Fitting a minibinder to a bacterial response regulatory domain

A loop proline, flanked by a glutamate and a leucine, marks this site on the target, a bacterial response regulatory domain-containing protein. Every structure and binding effect described here is computed, not measured.

Target sequence: MTGAIERYDLRPLKILVIDDEPAMTEVLKGILTRCGVGEVKTSGDAAMAFEQMRYGVPDIIIVDWEMEPLDGGDFLRLVRNDNRFVEREIGLFIITGFPEEWRVNQAIRAGADDFIAKPVSTTGVKTKLFRYIDRKRKDLQTRCLNPKYARLNSLEAHG

Starting binder: SNISTPKARRDLARAHRNRQKLLRWSQVLRSFPSGDEGFVADATRIIARLEAAIGLIESGGATLDDLRAFQAFIEDVKDFIRAV

Co-folded model of the target and the binder:
Amino acid sequence: MTGAIERYDLRPLKILVIDDEPAMTEVLKGILTRCGVGEVKTSGDAAMAFEQMRYGVPDIIIVDWEMEPLDGGDFLRLVRNDNRFVEREIGLFIITGFPEEWRVNQAIRAGADDFIAKPVSTTGVKTKLFRYIDRKRKDLQTRCLNPKYARLNSLEAHG
Amino acid sequence: SNISTPKARRDLARAHRNRQKLLRWSQVLRSFPSGDEGFVADATRIIARLEAAIGLIESGGATLDDLRAFQAFIEDVKDFIRAV
Repeated sequence: MTGAIERYDLRPLKILVIDDEPAMTEVLKGILTRCGVGEVKTSGDAAMAFEQMRYGVPDIIIVDWEMEPLDGGDFLRLVRNDNRFVEREIGLFIITGFPEEWRVNQAIRAGADDFIAKPVSTTGVKTKLFRYIDRKRKDLQTRCLNPKYARLNSLEAHG
Repeated sequence: SNISTPKARRDLARAHRNRQKLLRWSQVLRSFPSGDEGFVADATRIIARLEAAIGLIESGGATLDDLRAFQAFIEDVKDFIRAV
């Protein structure tokens, strides 16, 4: 990581973190900030977060699986089937401390793009964000392109 | 009235903690942008049932049967969401 020119600069990225444990939202906010994410918003309440999205749609949502009265899967289904958000192609990441295979499968069927097991690390999260942008978000490939990386690749291609 | 078991007390306490979240979810479901008149009617009915169940919890008149009805409404809401 240090010394290498990374393909993306995540400063333009907007991420919403949803977890009803304040300590966890603070940890995730710190990790995402260390990844270079420029806007990290947090919410302890998924219903409030859903309404908040009407006034600013994030690029990626990281949502805890185990929430009540409706869980992370219920939240994902509503986002994926809401006409206001369906064309926005919001990245939906599930996070949990209990990453059993059947939970991963449920998350994918509910429309999750990826799954993050606790405990989280800056390197692990950054790798998943980069992979997601590479695989699924051409808009973010452009918006988050690191100019140093682009310049270096241009010189190599012409040189 | 059978709220003396440890499980029933935990379930009731959890329902009380979650009542404000249920009200906020009822607002989300009410405003859900469906073009289907049937969906709007179902969401309105489900919201009314949720609000009635919350009222029973908040009045302190909830019994174990009321708690079971409240939990069943949450499952009805989940079934509705899965059908969207």

The binder's first and third helices meet that proline, target Pro69, and the nearby helices. Swapped residues always belong to the binder, and the residues they touch to the target. Each mutant is made from, and compared with, the working design, the best so far.

Phe32 rests against target Leu78, Asn81 and Asp82; Phe80 has no steady partner. Does Phe32Thr + Phe80Trp weaken or strengthen binding? Prediction: weakens. Thr32 only grazes the target, and Trp80 just brushes Leu78. Lost packing or the bulkier tryptophan could be responsible.

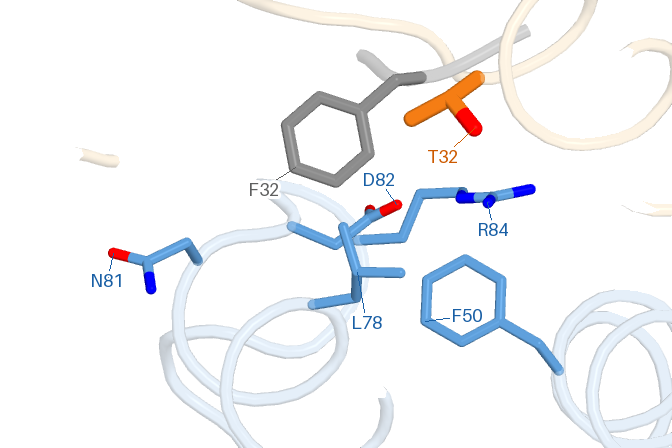
Phe32Thr, with the old side chain gray, the new orange, and target residues including Leu78 and Asp82 blue. These views use one predicted model apiece and draw its polar contacts as dashes; some don't hold up in repeat predictions, and the text doesn't count them.

Pro33 lies against target Asp82 and Arg84, Ser31 skims Arg84, and Ile54 makes no lasting contact. Is binding worse or better with Ser31Asn + Pro33Lys + Ile54Thr? Prediction: better. Only Lys33 touches the target, lightly at Asn81, so contacts leave the gain unexplained. This becomes the working design.

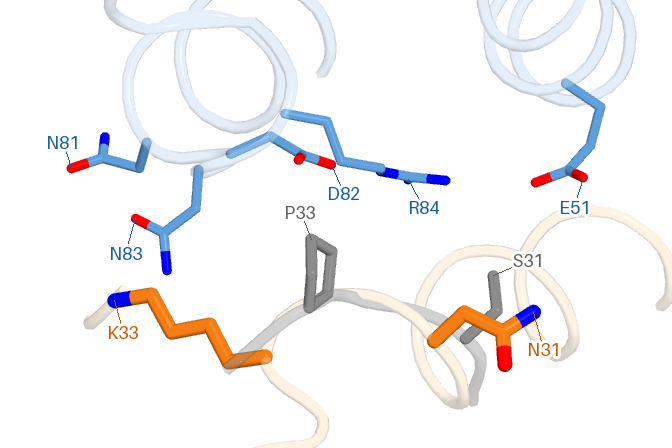
Pro33Lys and Ser31Asn near target Asn81, Asp82 and Arg84.

Asn18 hydrogen-bonds to target Glu68, Arg24 pairs with Asp45, and Phe32 meets Phe50 and Leu78. Is binding diminished in the Asn18Tyr + Arg24Glu + Phe32Asp mutant? Prediction: yes, greatly. No reliable pose emerges. The added negative charges may be repelled by target Asp45 and Asp82.

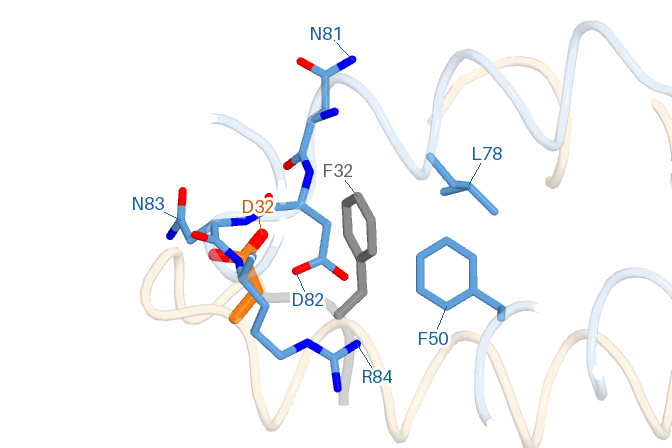
Phe32Asp, overlaid on the earlier pose, near target Leu78 and Asp82.

Val28 nestles against target Ala47, Phe50 and Glu51, while Lys78 forms a salt bridge with Asp71. Does Val28Phe + Lys78Tyr weaken or strengthen binding? Prediction: weakens sharply. The binder cannot be placed with confidence. Phenylalanine may crowd a space suited to valine, and tyrosine lacks lysine's charge.

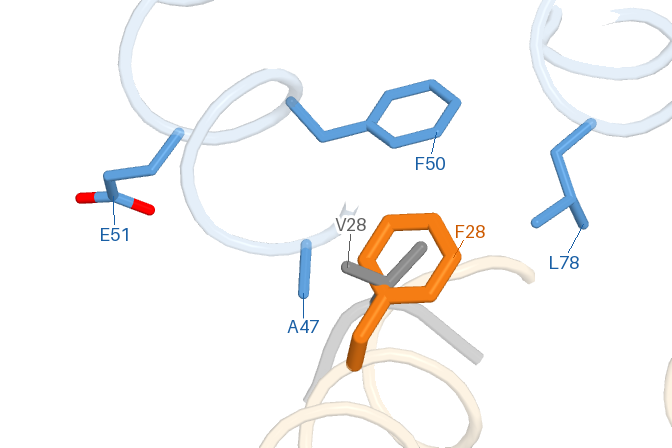
Val28Phe near target Ala47, Phe50 and Glu51.

Asn18 bonds to target Glu68, Lys21 pairs with Asp20, and Lys33 brushes Asn81. Is binding worse or better with Asn18Asp + Lys21Arg + Lys33Glu? Prediction: worse. Arg21 keeps the Asp20 bridge, but binder Asp18 and Arg14 lose their bonds to Glu68, and Glu33 approaches Asp82. Repulsion between acids is a likely cause.

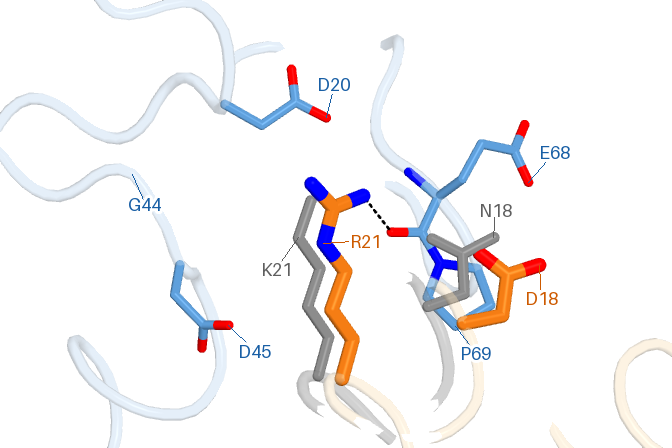
Lys21Arg and Asn18Asp near target Asp20, Glu68 and Pro69.

Arg14 bridges to target Glu68, Leu22 leans on Pro69, and Val84 meets Asn81. Is binding diminished in the Arg14Trp + Leu22Glu + Val84Phe mutant? Prediction: yes, diminished. Phe84 adds packing with Arg77 and Leu78, but Trp14 and Glu22 disengage, and binder Asn18 and Lys21 lose their polar bonds. Those losses apparently outweigh the gain.

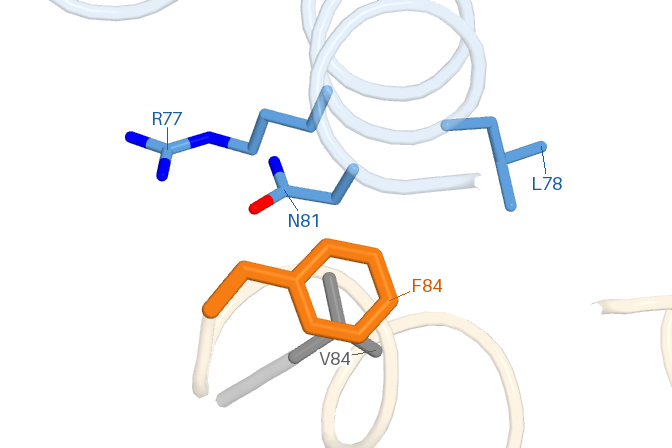
Val84Phe near target Arg77, Leu78 and Asn81.

Asn18 bonds to target Glu68, Lys33 grazes Asn81, and Ile81 sits among Leu70, Asp74, Arg77 and Leu78. Does Asn18Tyr + Lys33Arg + Ile81Leu weaken or strengthen binding? Prediction: weakens greatly. No dependable pose shows why; tyrosine's bulk or leucine's different branching might spoil the fit.

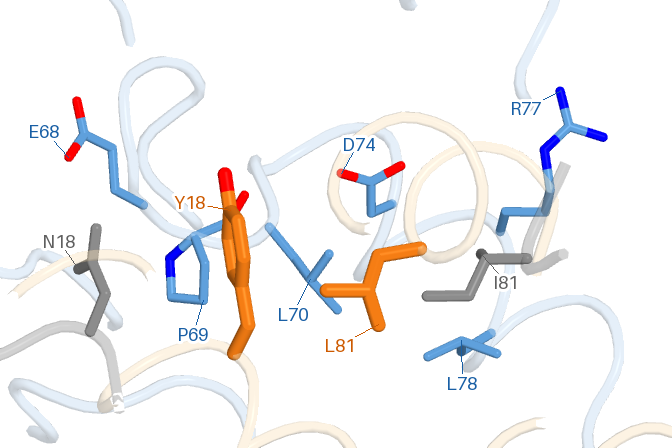
Ile81Leu and Asn18Tyr, overlaid on the earlier pose, near target Glu68, Leu70 and Leu78.

Phe32 contacts target Phe50, Leu78, Asn81 and Asp82, and Val84 touches Asn81. Is binding worse or better with Phe32Thr + Val84Ile? Prediction: better. Thr32 hydrogen-bonds to target Arg84, Ile84 presses against Leu78, and binder Trp25 gains Phe50, suggesting a snugger nonpolar fit. Phe32Thr also appears in a losing mutant, so its value may depend on its company. Both swaps join the working design.

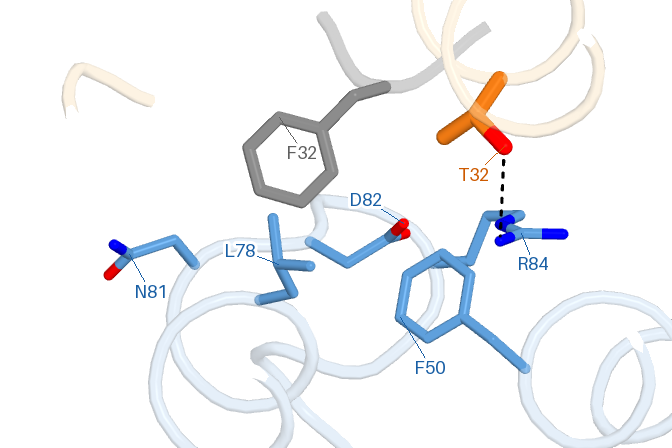
Phe32Thr near target Phe50, Leu78 and Arg84.

Trp25 lies among target Ala46, Ala47, Phe50, Leu70, Phe75 and Leu78; Ile84 also meets Leu78. Is binding diminished in the Trp25Phe + Ile84Leu mutant? Prediction: yes, severely. Phe25 misses Phe50 and Phe75, and Leu84 shifts to Asn81. The smaller ring probably underfills this hydrophobic pocket.

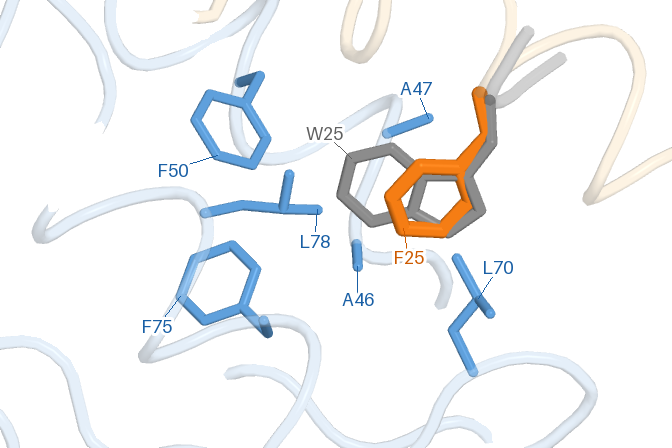
Trp25Phe near target Phe50, Phe75 and Leu78.

Asn18 now rests on target Pro69, Thr32 bonds to Arg84, and Arg82 pairs with Asp74. Does Asn18Tyr + Thr32Glu + Arg82Trp weaken or strengthen binding? Prediction: weakens markedly. Tyr18 bonds to Glu68, and Glu32 bridges to Arg54 and Arg84 but nears Glu51. That repulsion, with the loss of salt bridges to target Asp74 and Glu68, may outweigh the new bonds.

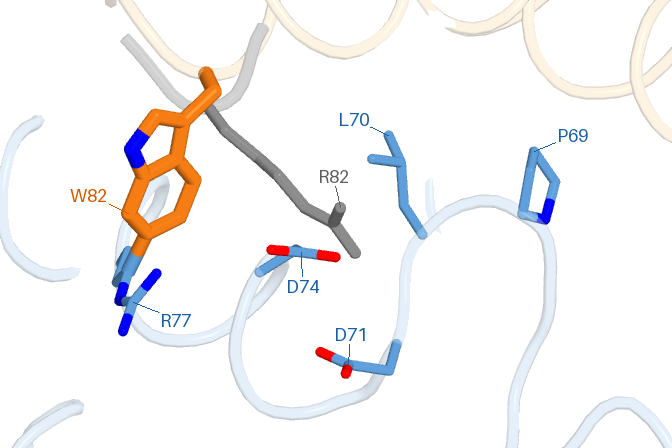
Arg82Trp near target Asp74 and Arg77.

Asn18 touches target Pro69, Trp25 fills the pocket, and Ile81 meets Leu70 and Leu78. Is binding worse or better with Asn18Arg + Trp25Leu + Ile81Phe? Prediction: much worse. The binder's placement is uncertain. Leucine may leave the pocket partly empty while phenylalanine crowds its edge.

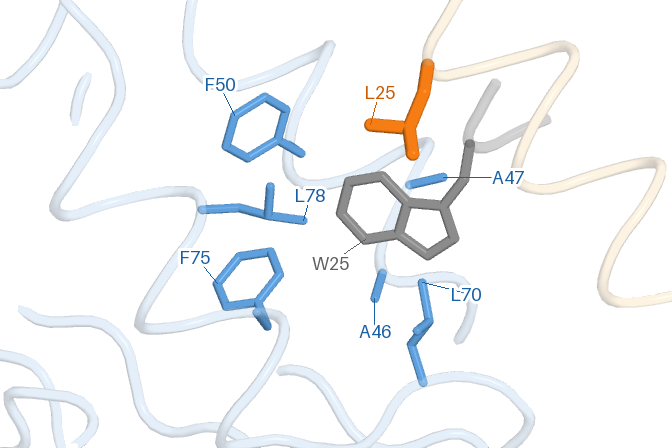
Trp25Leu, overlaid on the earlier pose, near target Phe50, Leu70 and Phe75.

With Asn18 still on target Pro69 and Trp25 in the pocket, is binding diminished by Asn18Phe + Trp25Asp? Prediction: yes, greatly. No convincing complex results. Aspartate would probably lose the ring's packing and bury a charge among nonpolar side chains.

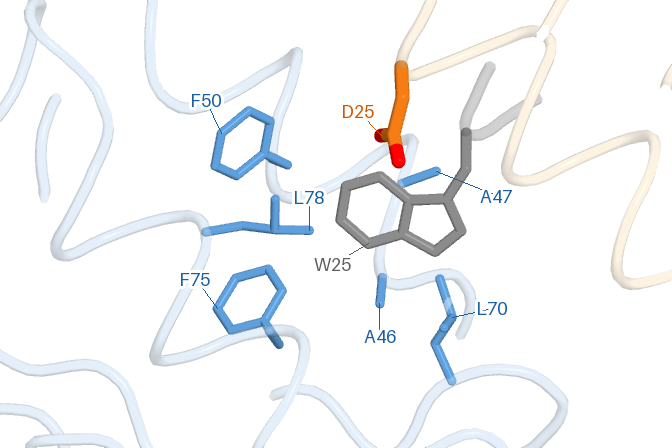
Trp25Asp, overlaid on the earlier pose, near target Phe50, Phe75 and Leu78.

Lys21 engages target Asp20 and the Glu68 backbone and, like Asn18, touches Pro69. Does Asn18Tyr + Lys21Glu weaken or strengthen binding? Prediction: weakens sharply. Tyr18 bonds to Glu68, but Glu21 loses lysine's bonds and sits near Asp45, while binder Leu22 leaves the loop. Charge reversal in an acidic patch plausibly contributes.

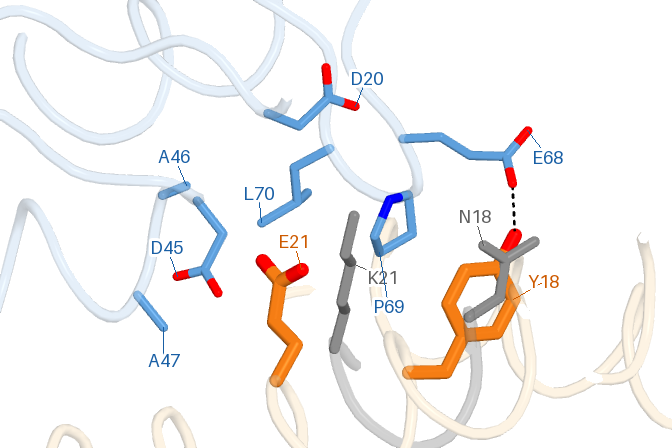
Lys21Glu and Asn18Tyr near target Asp20, Asp45 and Glu68.

Leu22 covers target Pro69 and Leu70; Arg24 pairs with Asp45 and lies along Met48. Is binding worse or better with Leu22Phe + Arg24Met? Prediction: far worse. No trustworthy pose appears. The ring may be too large beside the loop, and methionine cannot form a salt bridge.

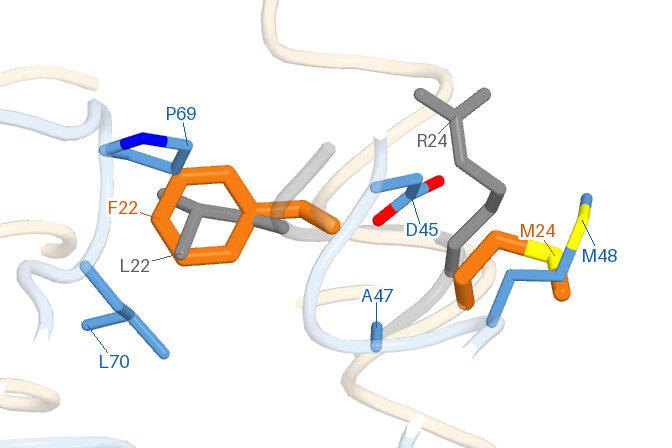
Arg24Met and Leu22Phe near target Asp45, Met48 and Pro69.

Binder Ser1, Arg19 and Ser26 have no steady target partners. Is binding diminished in the Ser1Asn + Arg19Leu + Ser26Val mutant? Prediction: no; it is enhanced. The replacements have no steady partners either, so the benefit may be indirect, perhaps through the binder's fold. All three enter the working design.

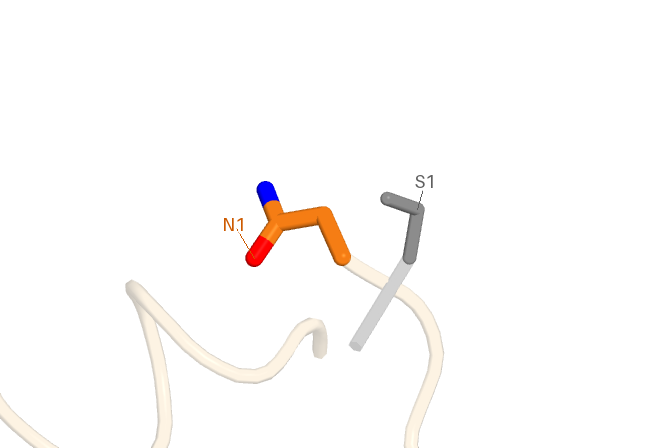
Ser1Asn, with no target residue close enough to draw.

Leu22 covers target Pro69 and Leu70, while Leu29 and Ile84 make glancing contacts around Leu78. Does Leu22Gln + Leu29Gly + Ile84Val weaken or strengthen binding? Prediction: weakens greatly. Gln22 keeps only Pro69, Gly29 loses touch, and Val84 skims Leu78, which binder Ile81 no longer presses against. Reduced nonpolar contact and a helix loosened by glycine could both matter.

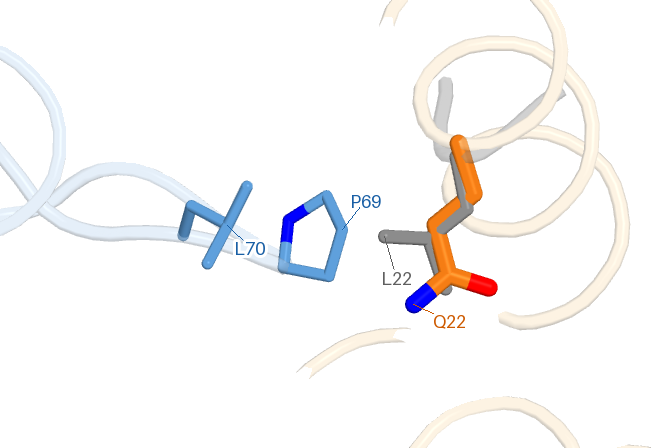
Leu22Gln near target Pro69 and Leu70.

Lys21 bonds to target Asp20 and Glu68; Leu29 and Ile84 only brush the target. Is binding worse or better with Lys21Phe + Leu29Trp + Ile84Asn? Prediction: much worse. Phe21 trades those bonds for packing, Trp29 and Asn84 remain marginal, and binder Trp25, Val28 and Ile81 shed contacts. Both charge pairing and nonpolar fit seem to suffer.

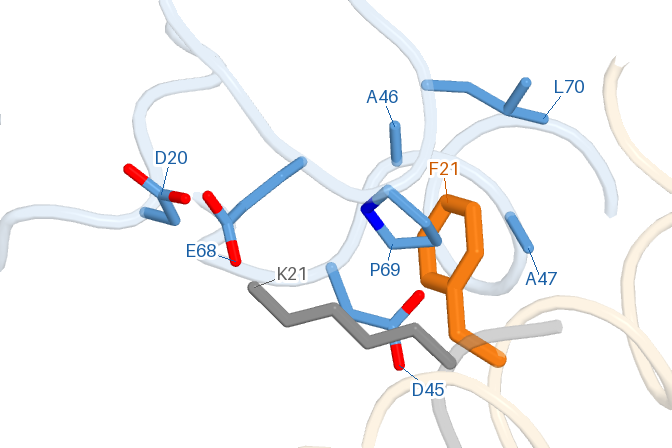
Lys21Phe near target Asp20, Asp45 and Pro69.

Lys21 and Arg82 bridge to target Asp20 and Asp74, respectively. Is binding diminished in the Lys21Phe + Arg82Phe mutant? Prediction: yes, diminished. Phe21 meets Asp45 and Pro69, and Phe82 spreads over Leu70, Asp74, Arg77 and Leu78. Broader packing apparently cannot repay the lost salt bridges.

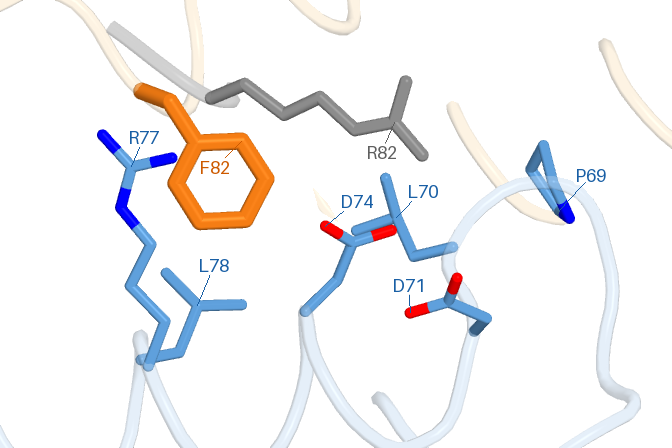
Arg82Phe near target Leu70, Asp74 and Arg77.

The best design overall carries Ser1Asn + Arg19Leu + Ser26Val + Ser31Asn + Phe32Thr + Pro33Lys + Ile54Thr + Val84Ile. It is predicted to bind far better than the start, with a confidently modelled interface.

Final binder: NNISTPKARRDLARAHRNLQKLLRWVQVLRNTKSGDEGFVADATRIIARLEAATGLIESGGATLDDLRAFQAFIEDVKDFIRAI

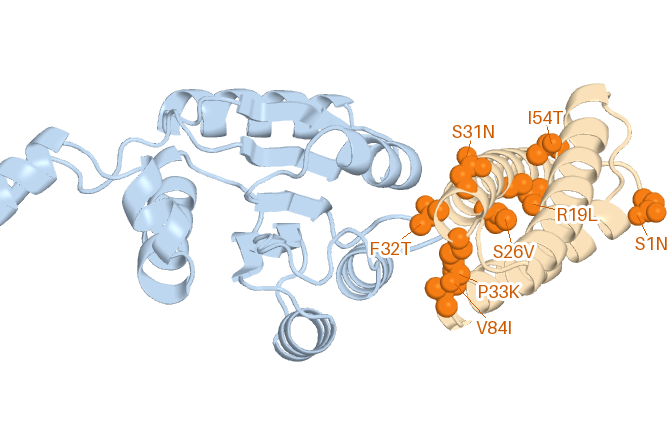
The final complex, with the target pale blue, the binder pale orange and changed side chains as orange spheres.

The predictions favor a nonpolar center edged with positive charge, though no swap is tested alone. Binder Trp25 supplies a large ring for the pocket lined by target Phe50 and Phe75, supported by aliphatic Leu22, Val28 and Ile81. Binder Arg14, Lys21 and Arg82 pair with target Glu68, Asp20 and Asp74, respectively. Binder Asn18 and Lys78 hydrogen-bond to the proline loop, and Arg24 lies along target Met48. Thr32 and Ile84 are favored together at the binder's rim.

The predictions argue against shrinking Trp25, placing acids near the target's acids, and putting aromatic rings in place of Asn18, the aliphatic supports or the salt-bridging residues.